# Shaping a minibinder for a bacterial 3-oxoacyl-[acyl-carrier-protein] reductase

Target reductase: MHASKNYKDKVVLITGGTKGIGLGIAQGFLSAGAKVVVCGREQVEQLPQVILDGKTRQAHFIQADVKDIDSTAAMFSTIVKEYGTLDVLINNAGGSPFALADKASPRFHEAILKLNLIAPLNVAQQANEIMQANNSGCIIFIGSISAMRASPGTAAYGAAKAGILSLVKSLAVEWAPKVRVVAVSPGLVHTENSHLHYGDEAGIAAVSATIPAGRMAQPDDIANACLFLASAEASYASGCNLLLNGGGEMPAFLSASETN

Starting binder, 92 residues: MTPEEAKELKKKVFDEFLEFLGQLGLKLDEESKDFAEDFLEDDFGKDNAKDVVEELIEFLKDILVGNFPDIDEEIIEKMKEVLRENGEKNAR

Here is the predicted structure of the unmutated complex.
Amino acid sequence: MHASKNYKDKVVLITGGTKGIGLGIAQGFLSAGAKVVVCGREQVEQLPQVILDGKTRQAHFIQADVKDIDSTAAMFSTIVKEYGTLDVLINNAGGSPFALADKASPRFHEAILKLNLIAPLNVAQQANEIMQANNSGCIIFIGSISAMRASPGTAAYGAAKAGILSLVKSLAVEWAPKVRVVAVSPGLVHTENSHLHYGDEAGIAAVSATIPAGRMAQPDDIANACLFLASAEASYASGCNLLLNGGGEMPAFLSASETN
Amino acid sequence: MTPEEAKELKKKVFDEFLEFLGQLGLKLDEESKDFAEDFLEDDFGKDNAKDVVEELIEFLKDILVGNFPDIDEEIIEKMKEVLRENGEKNAR
Repeated sequence: MHASKNYKDKVVLITGGTKGIGLGIAQGFLSAGAKVVVCGREQVEQLPQVILDGKTRQAHFIQADVKDIDSTAAMFSTIVKEYGTLDVLINNAGGSPFALADKASPRFHEAILKLNLIAPLNVAQQANEIMQANNSGCIIFIGSISAMRASPGTAAYGAAKAGILSLVKSLAVEWAPKVRVVAVSPGLVHTENSHLHYGDEAGIAAVSATIPAGRMAQPDDIANACLFLASAEASYASGCNLLLNGGGEMPAFLSASETN
Repeated sequence: MTPEEAKELKKKVFDEFLEFLGQLGLKLDEESKDFAEDFLEDDFGKDNAKDVVEELIEFLKDILVGNFPDIDEEIIEKMKEVLRENGEKNAR
């Protein structure tokens, strides 16, 4: 990832920013010179950091449960006290384990919706209040290709992410002109946990072969999109969704034929 | 019971669940573990330990079956039995 210093003095909050995609986004904004805040449920031993101009730049960790309105209100109060402003919110906290819909309890489905739909909305509303007061801001929701194509084993998650795309369209209108609202929707992303989902190197290679780009995304692919969308170069981008899926999937019927 | 007491009970039952899996040579993927730990923070809306434990057991069954789709139903029932006993032992 090559980042410029075009985020100097910008304050960026990344929910779930200590691992996986969130870590990559945090590193991207740090490399761009931003003041980066990450939140998570538990303190981590190593905070996101980069070396920039020979100096270590490290994210500021604030413990918060994104599903708890009082917890997030306290986090935002701390950000305003420490930094005076919030310029970018990356709504990244979320996820879903695999569970077939008819094998999961109603409580499981509700937990998925709470984490992946309700919590990001509440976090965005609190961020927007700060951004409106400061007359500027950008909110990026991290979506998923599961919002737009079948995802057996993550049905409630896909519904939540489809709801996110709807929220982005509506909130972009409601919060204009001061605050832009966009989504970045990754396809399959290779993270530190990919081995657990796809097996060894052969399994990851097999998954990559189903993608027209010939590889899974990396967290820095997502980070680069976030850096662009939050920048002045993207000032007219609002209410939109940037799909980062490497072209999607090779149509299955083509590989079922020996001629393909 | 207080929210703090419920949270402590849930944590003890979850630790027993992880130990149960370890005895079988099974390990949750990181996504499942993170999601489960996040779920423990939620208020289950239950006033007593038995109901808290039963709600958690149903959730952990979902996690178990998702991680190990071919798992024997006898193992699922054994898990429930172990966790109920652990929950009763750790309840006030």

The site on the target combines a nonpolar patch (Pro97, Phe108, Ala111, Ile112, Leu115) with positively charged side chains (Lys19, Arg41, Lys67, Arg107, Lys114). The binder meets it mainly with its second and third helices. All structures and binding effects here are computed, not measured, and may be mistaken.

## Glu31Thr and Asp62Leu

How do Glu31Thr and Asp62Leu affect the starting binder?

Together they are predicted to be harmless. Thr31 still lies against target Gly95 and Ser96 but loses glutamate's hydrogen bond to the Ser96 backbone. Leu62 gives up the hydrogen bonds to target Ser105 and adds packing against Ala99 and Lys103, which may compensate.

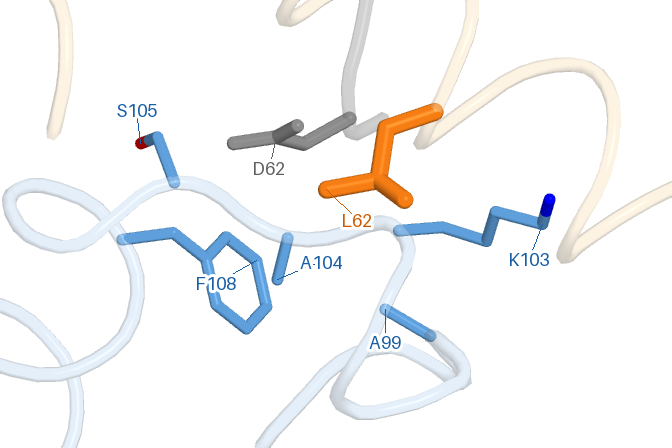
Asp62Leu near Ala99, Lys103, Ala104, Ser105 and Phe108, with the old side chain gray, the new one orange and target residues blue. In every panel, a dashed line is a polar contact in that particular model; the text counts only contacts that most of the models share.

## Glu41Lys

What does reversing a charge with Glu41Lys do?

Predicted affinity falls. In the second helix, Glu41 only grazes target Arg41 and Asp65. Lysine forms a salt bridge with Asp65 but brings a positive charge close to Arg41, and that repulsion probably outweighs the gain.

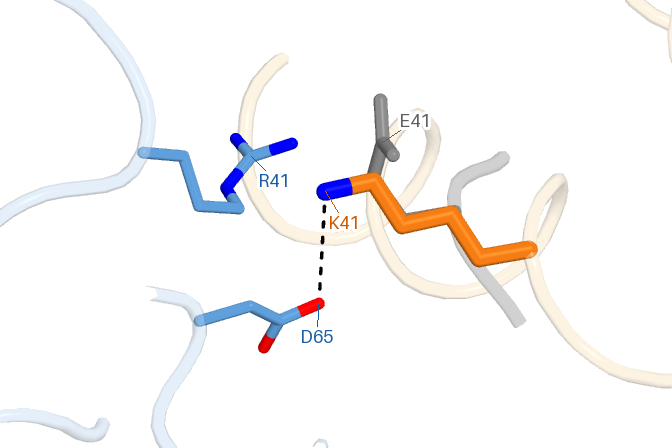
Glu41Lys with target Arg41 and Asp65.

## Asp29Leu and Gly66Met

What comes of pairing Asp29Leu with Gly66Met?

This mutant is far inferior by the score. In the current lead, loop residue Asp29 rests on target Leu196, and Gly66 in the third helix skims Phe98 and Ala99. Methionine might crowd that spot, but the mutant cannot be placed reliably, so the cause stays uncertain.

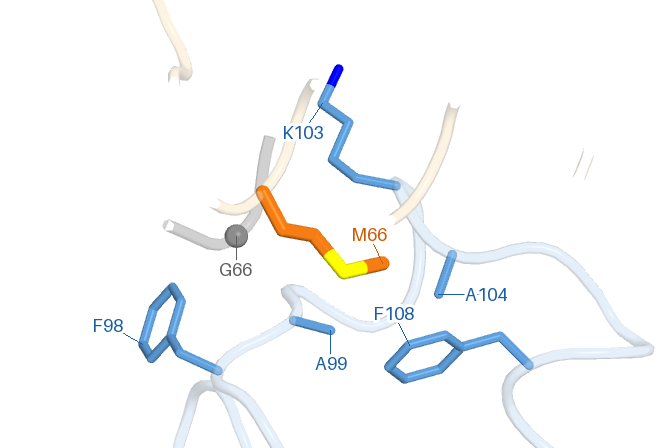
Gly66Met near target Phe98, Ala99 and Phe108.

## Glu31Leu

How does Glu31Leu fare on its own?

Predicted affinity holds steady. Leucine trades the hydrogen bond to target Ser96 and the contact with Gly95 for packing on Pro97, while still touching Ser96. The hydrogen bond appears replaceable.

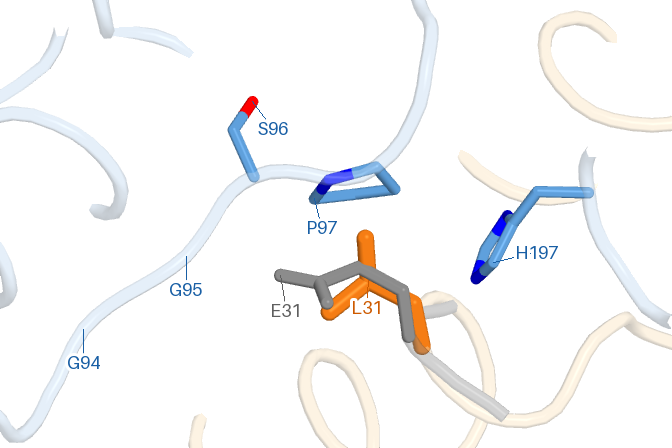
Glu31Leu beside target Gly95, Ser96 and Pro97.

## Asp62Gln

What happens with Asp62Gln in the third helix?

The modelled interaction gets weaker. Glutamine stays against target Ala104 and Phe108 but loses aspartate's hydrogen bonds to the side chain and backbone of Ser105. Leucine lost these too, but glutamine lacks its extra packing, which may explain the difference.

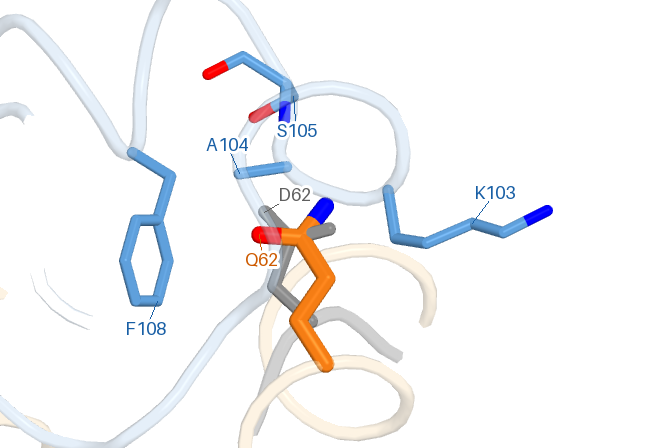
Asp62Gln with target Ala104, Ser105 and Phe108.

## Phe59Tyr and Lys61Tyr

Where do two tyrosines, Phe59Tyr and Lys61Tyr, take the design?

Predicted affinity falls sharply, and the mutant's position on the target becomes uncertain. In the current lead, Phe59 leans on target Phe108, while Lys61 has no lasting target contact. A hydroxyl may sit poorly at that nonpolar contact, but either substitution could be responsible.

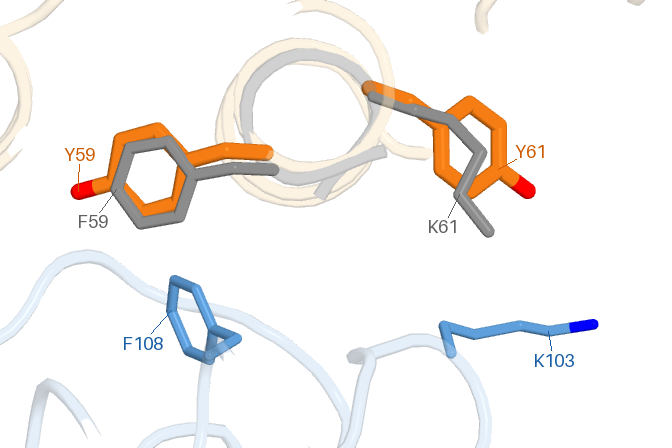
Phe59Tyr and Lys61Tyr near target Lys103 and Phe108.

## Asp38Ile and Asp42Tyr

What follows when Asp38Ile and Asp42Tyr replace two acids?

The pair is predicted to be very harmful, and no dependable bound arrangement emerges. Binder Asp38 had formed a salt bridge with target Arg41, and Asp42 had paired with Lys67 and Lys114. Lost charge pairing and added bulk are both plausible causes.

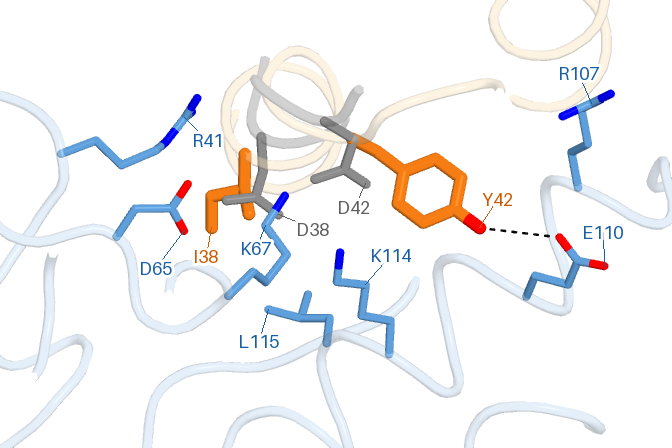
Asp38Ile and Asp42Tyr near target Arg41, Asp65, Lys67 and Lys114.

## Phe35Val

What is the effect of Phe35Val in the second helix?

The modelled interaction gets much weaker. Phenylalanine nestles among target Pro97, Phe108, Ala111, Ile112 and Leu115, whereas valine reaches only Pro97. Both are nonpolar, so the ring's size and shape seem to be what make it an anchor.

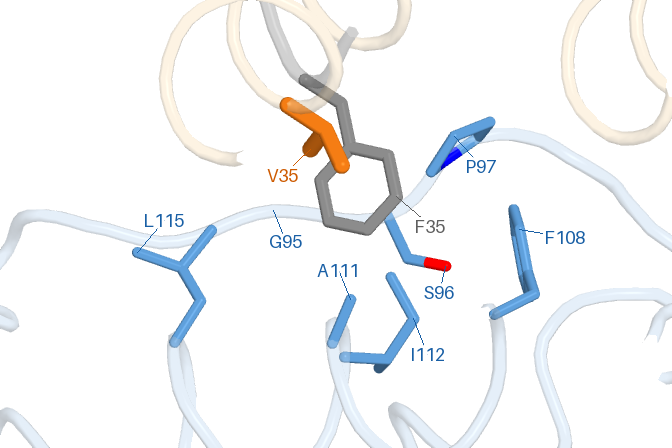
Phe35Val facing target Pro97, Phe108, Ala111, Ile112 and Leu115.

## Asp38Ser

How does the design respond to Asp38Ser?

Predicted affinity rises, and this mutant becomes the current lead. Serine loses the salt bridge to target Arg41 but packs against it, keeps the backbone hydrogen bond to Lys67 and adds another hydrogen bond to that lysine. Binder Asp34 also gains a backbone hydrogen bond to Arg41. A small polar group apparently suits this spot better than an acid.

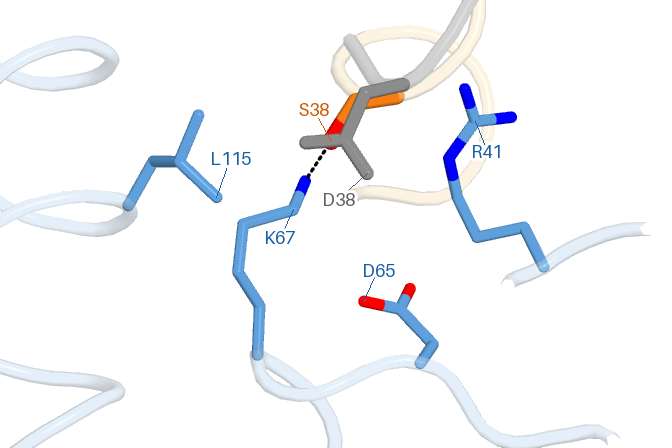
Asp38Ser with target Arg41 and Lys67.

## Glu37Lys

With Ser38 in place, what does Glu37Lys change?

The substitution is predicted to be harmless, and the current lead stays. Glu37's salt bridge to target Arg41 had already disappeared when Ser38 arrived. Lysine merely brushes target Arg41 and Glu42, so charge probably matters little here.

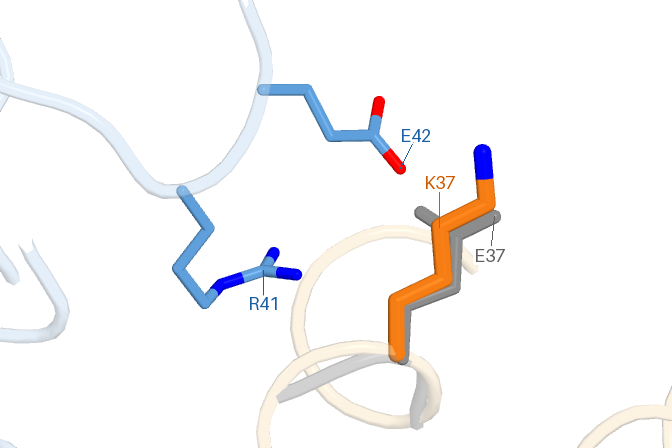
Glu37Lys near target Arg41 and Glu42.

## Phe39Tyr and Glu41Gln

How do Phe39Tyr and Glu41Gln work out together?

The mutant is superior by the score, and both substitutions join Ser38 in the current lead. Tyr39 keeps phenylalanine's contact with target Ala111 but leaves Arg107, which binder Glu58 now touches. Gln41, like glutamate, hardly reaches target Arg41 and Asp65. Elsewhere, binder Glu31 regains contact with Gly95, and Phe59 comes away from Phe108. These shifts do not clearly explain the gain, and neither substitution can be credited alone.

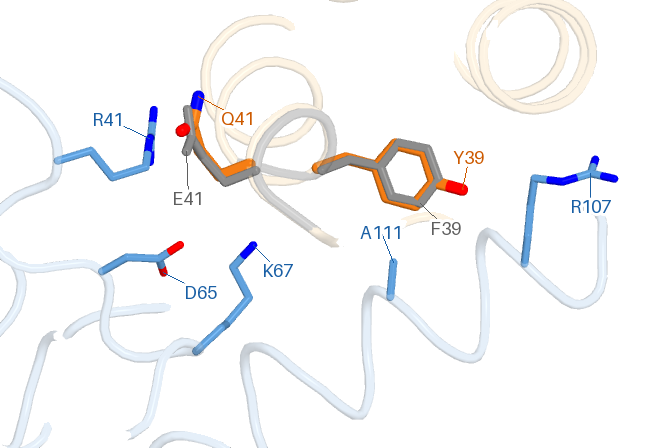
Phe39Tyr and Glu41Gln near target Arg41, Asp65, Arg107 and Ala111.

## Ser38Tyr

What does an aromatic ring do in Ser38Tyr?

Predicted affinity falls steeply. Tyrosine packs against target Arg41, Lys67 and Leu115 and retains the backbone hydrogen bond to Lys67, but serine's additional hydrogen bond is gone. Aspartate lacked that bond too, so the ring's bulk is the likelier problem.

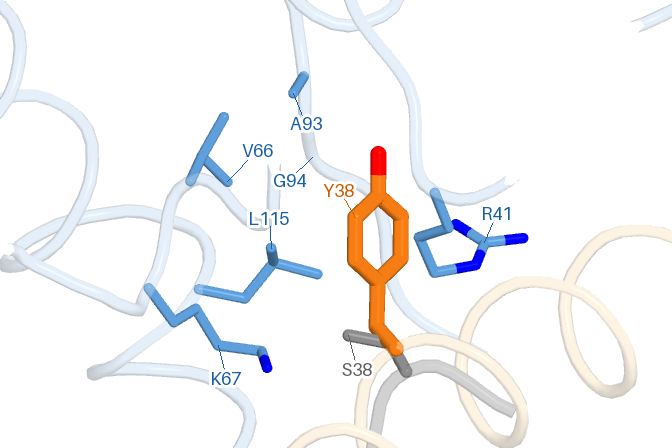
Ser38Tyr among target Arg41, Lys67 and Leu115.

## Glu55Asp and Leu56Met

What results from Glu55Asp and Leu56Met in the third helix?

The modelled interaction gets weaker. Asp55 preserves the salt bridge to target Arg107 but no longer packs against it as the longer glutamate did. Neither residue at binder position 56 contacts the target consistently. The shorter acid may be the cause, though methionine could also disturb the binder's own packing.

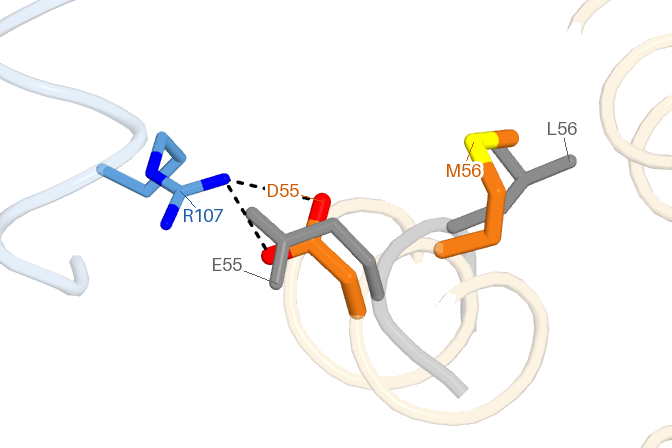
Glu55Asp and Leu56Met with target Arg107.

## Leu28Ile and Glu31Ile

How do Leu28Ile and Glu31Ile compare with the current lead?

They are about level by the score, so neither is kept. Loop position 28 makes no regular target contact before or after. Ile31 loses the hydrogen bond to target Ser96 but packs on Ser96, Pro97 and His197, apparently another even trade.

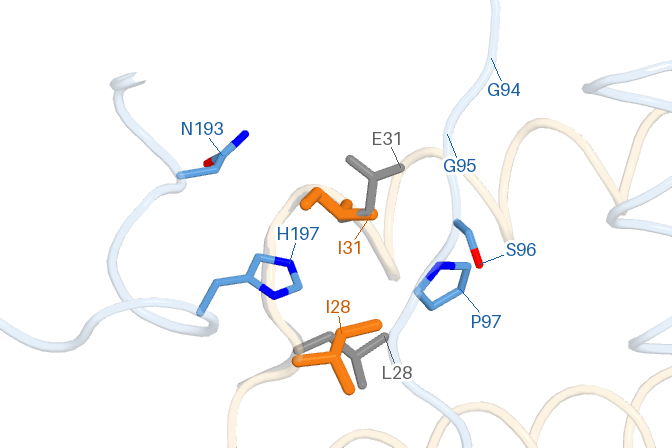
Glu31Ile and Leu28Ile near target Ser96, Pro97 and His197.

## What the predictions favor

The best design carries Asp38Ser, Phe39Tyr and Glu41Gln. It is superior to the starting binder by the score, and its interface is modelled with confidence.

Final binder: MTPEEAKELKKKVFDEFLEFLGQLGLKLDEESKDFAESYLQDDFGKDNAKDVVEELIEFLKDILVGNFPDIDEEIIEKMKEVLRENGEKNAR

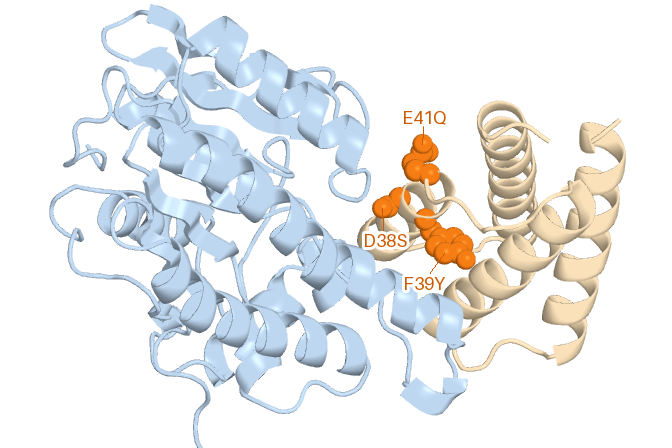
The final complex, with the target pale blue, the binder pale orange and the changed side chains as orange spheres.

The predictions favor a large aromatic anchor at binder position 35 and a small hydrogen-bonding residue at 38, next to target Lys67. Around these, the best design uses acids: Asp34 for target Lys19 and Arg41, Asp42 for Lys67 and Lys114, Glu55 for Arg107, and Asp62 for hydrogen bonds to Ser105. Binder Tyr39 and Gln41 are favored as a pair, while positions 31 and 37 tolerate change.

The changes to avoid are shrinking the anchor at 35 or placing a bulky ring at 38, lysine at 41 or glutamine at 62. Substitutions at binder positions 29 and 66, 59 and 61, 38 and 42, and 55 and 56 also call for caution, as each pair tested is predicted to be harmful.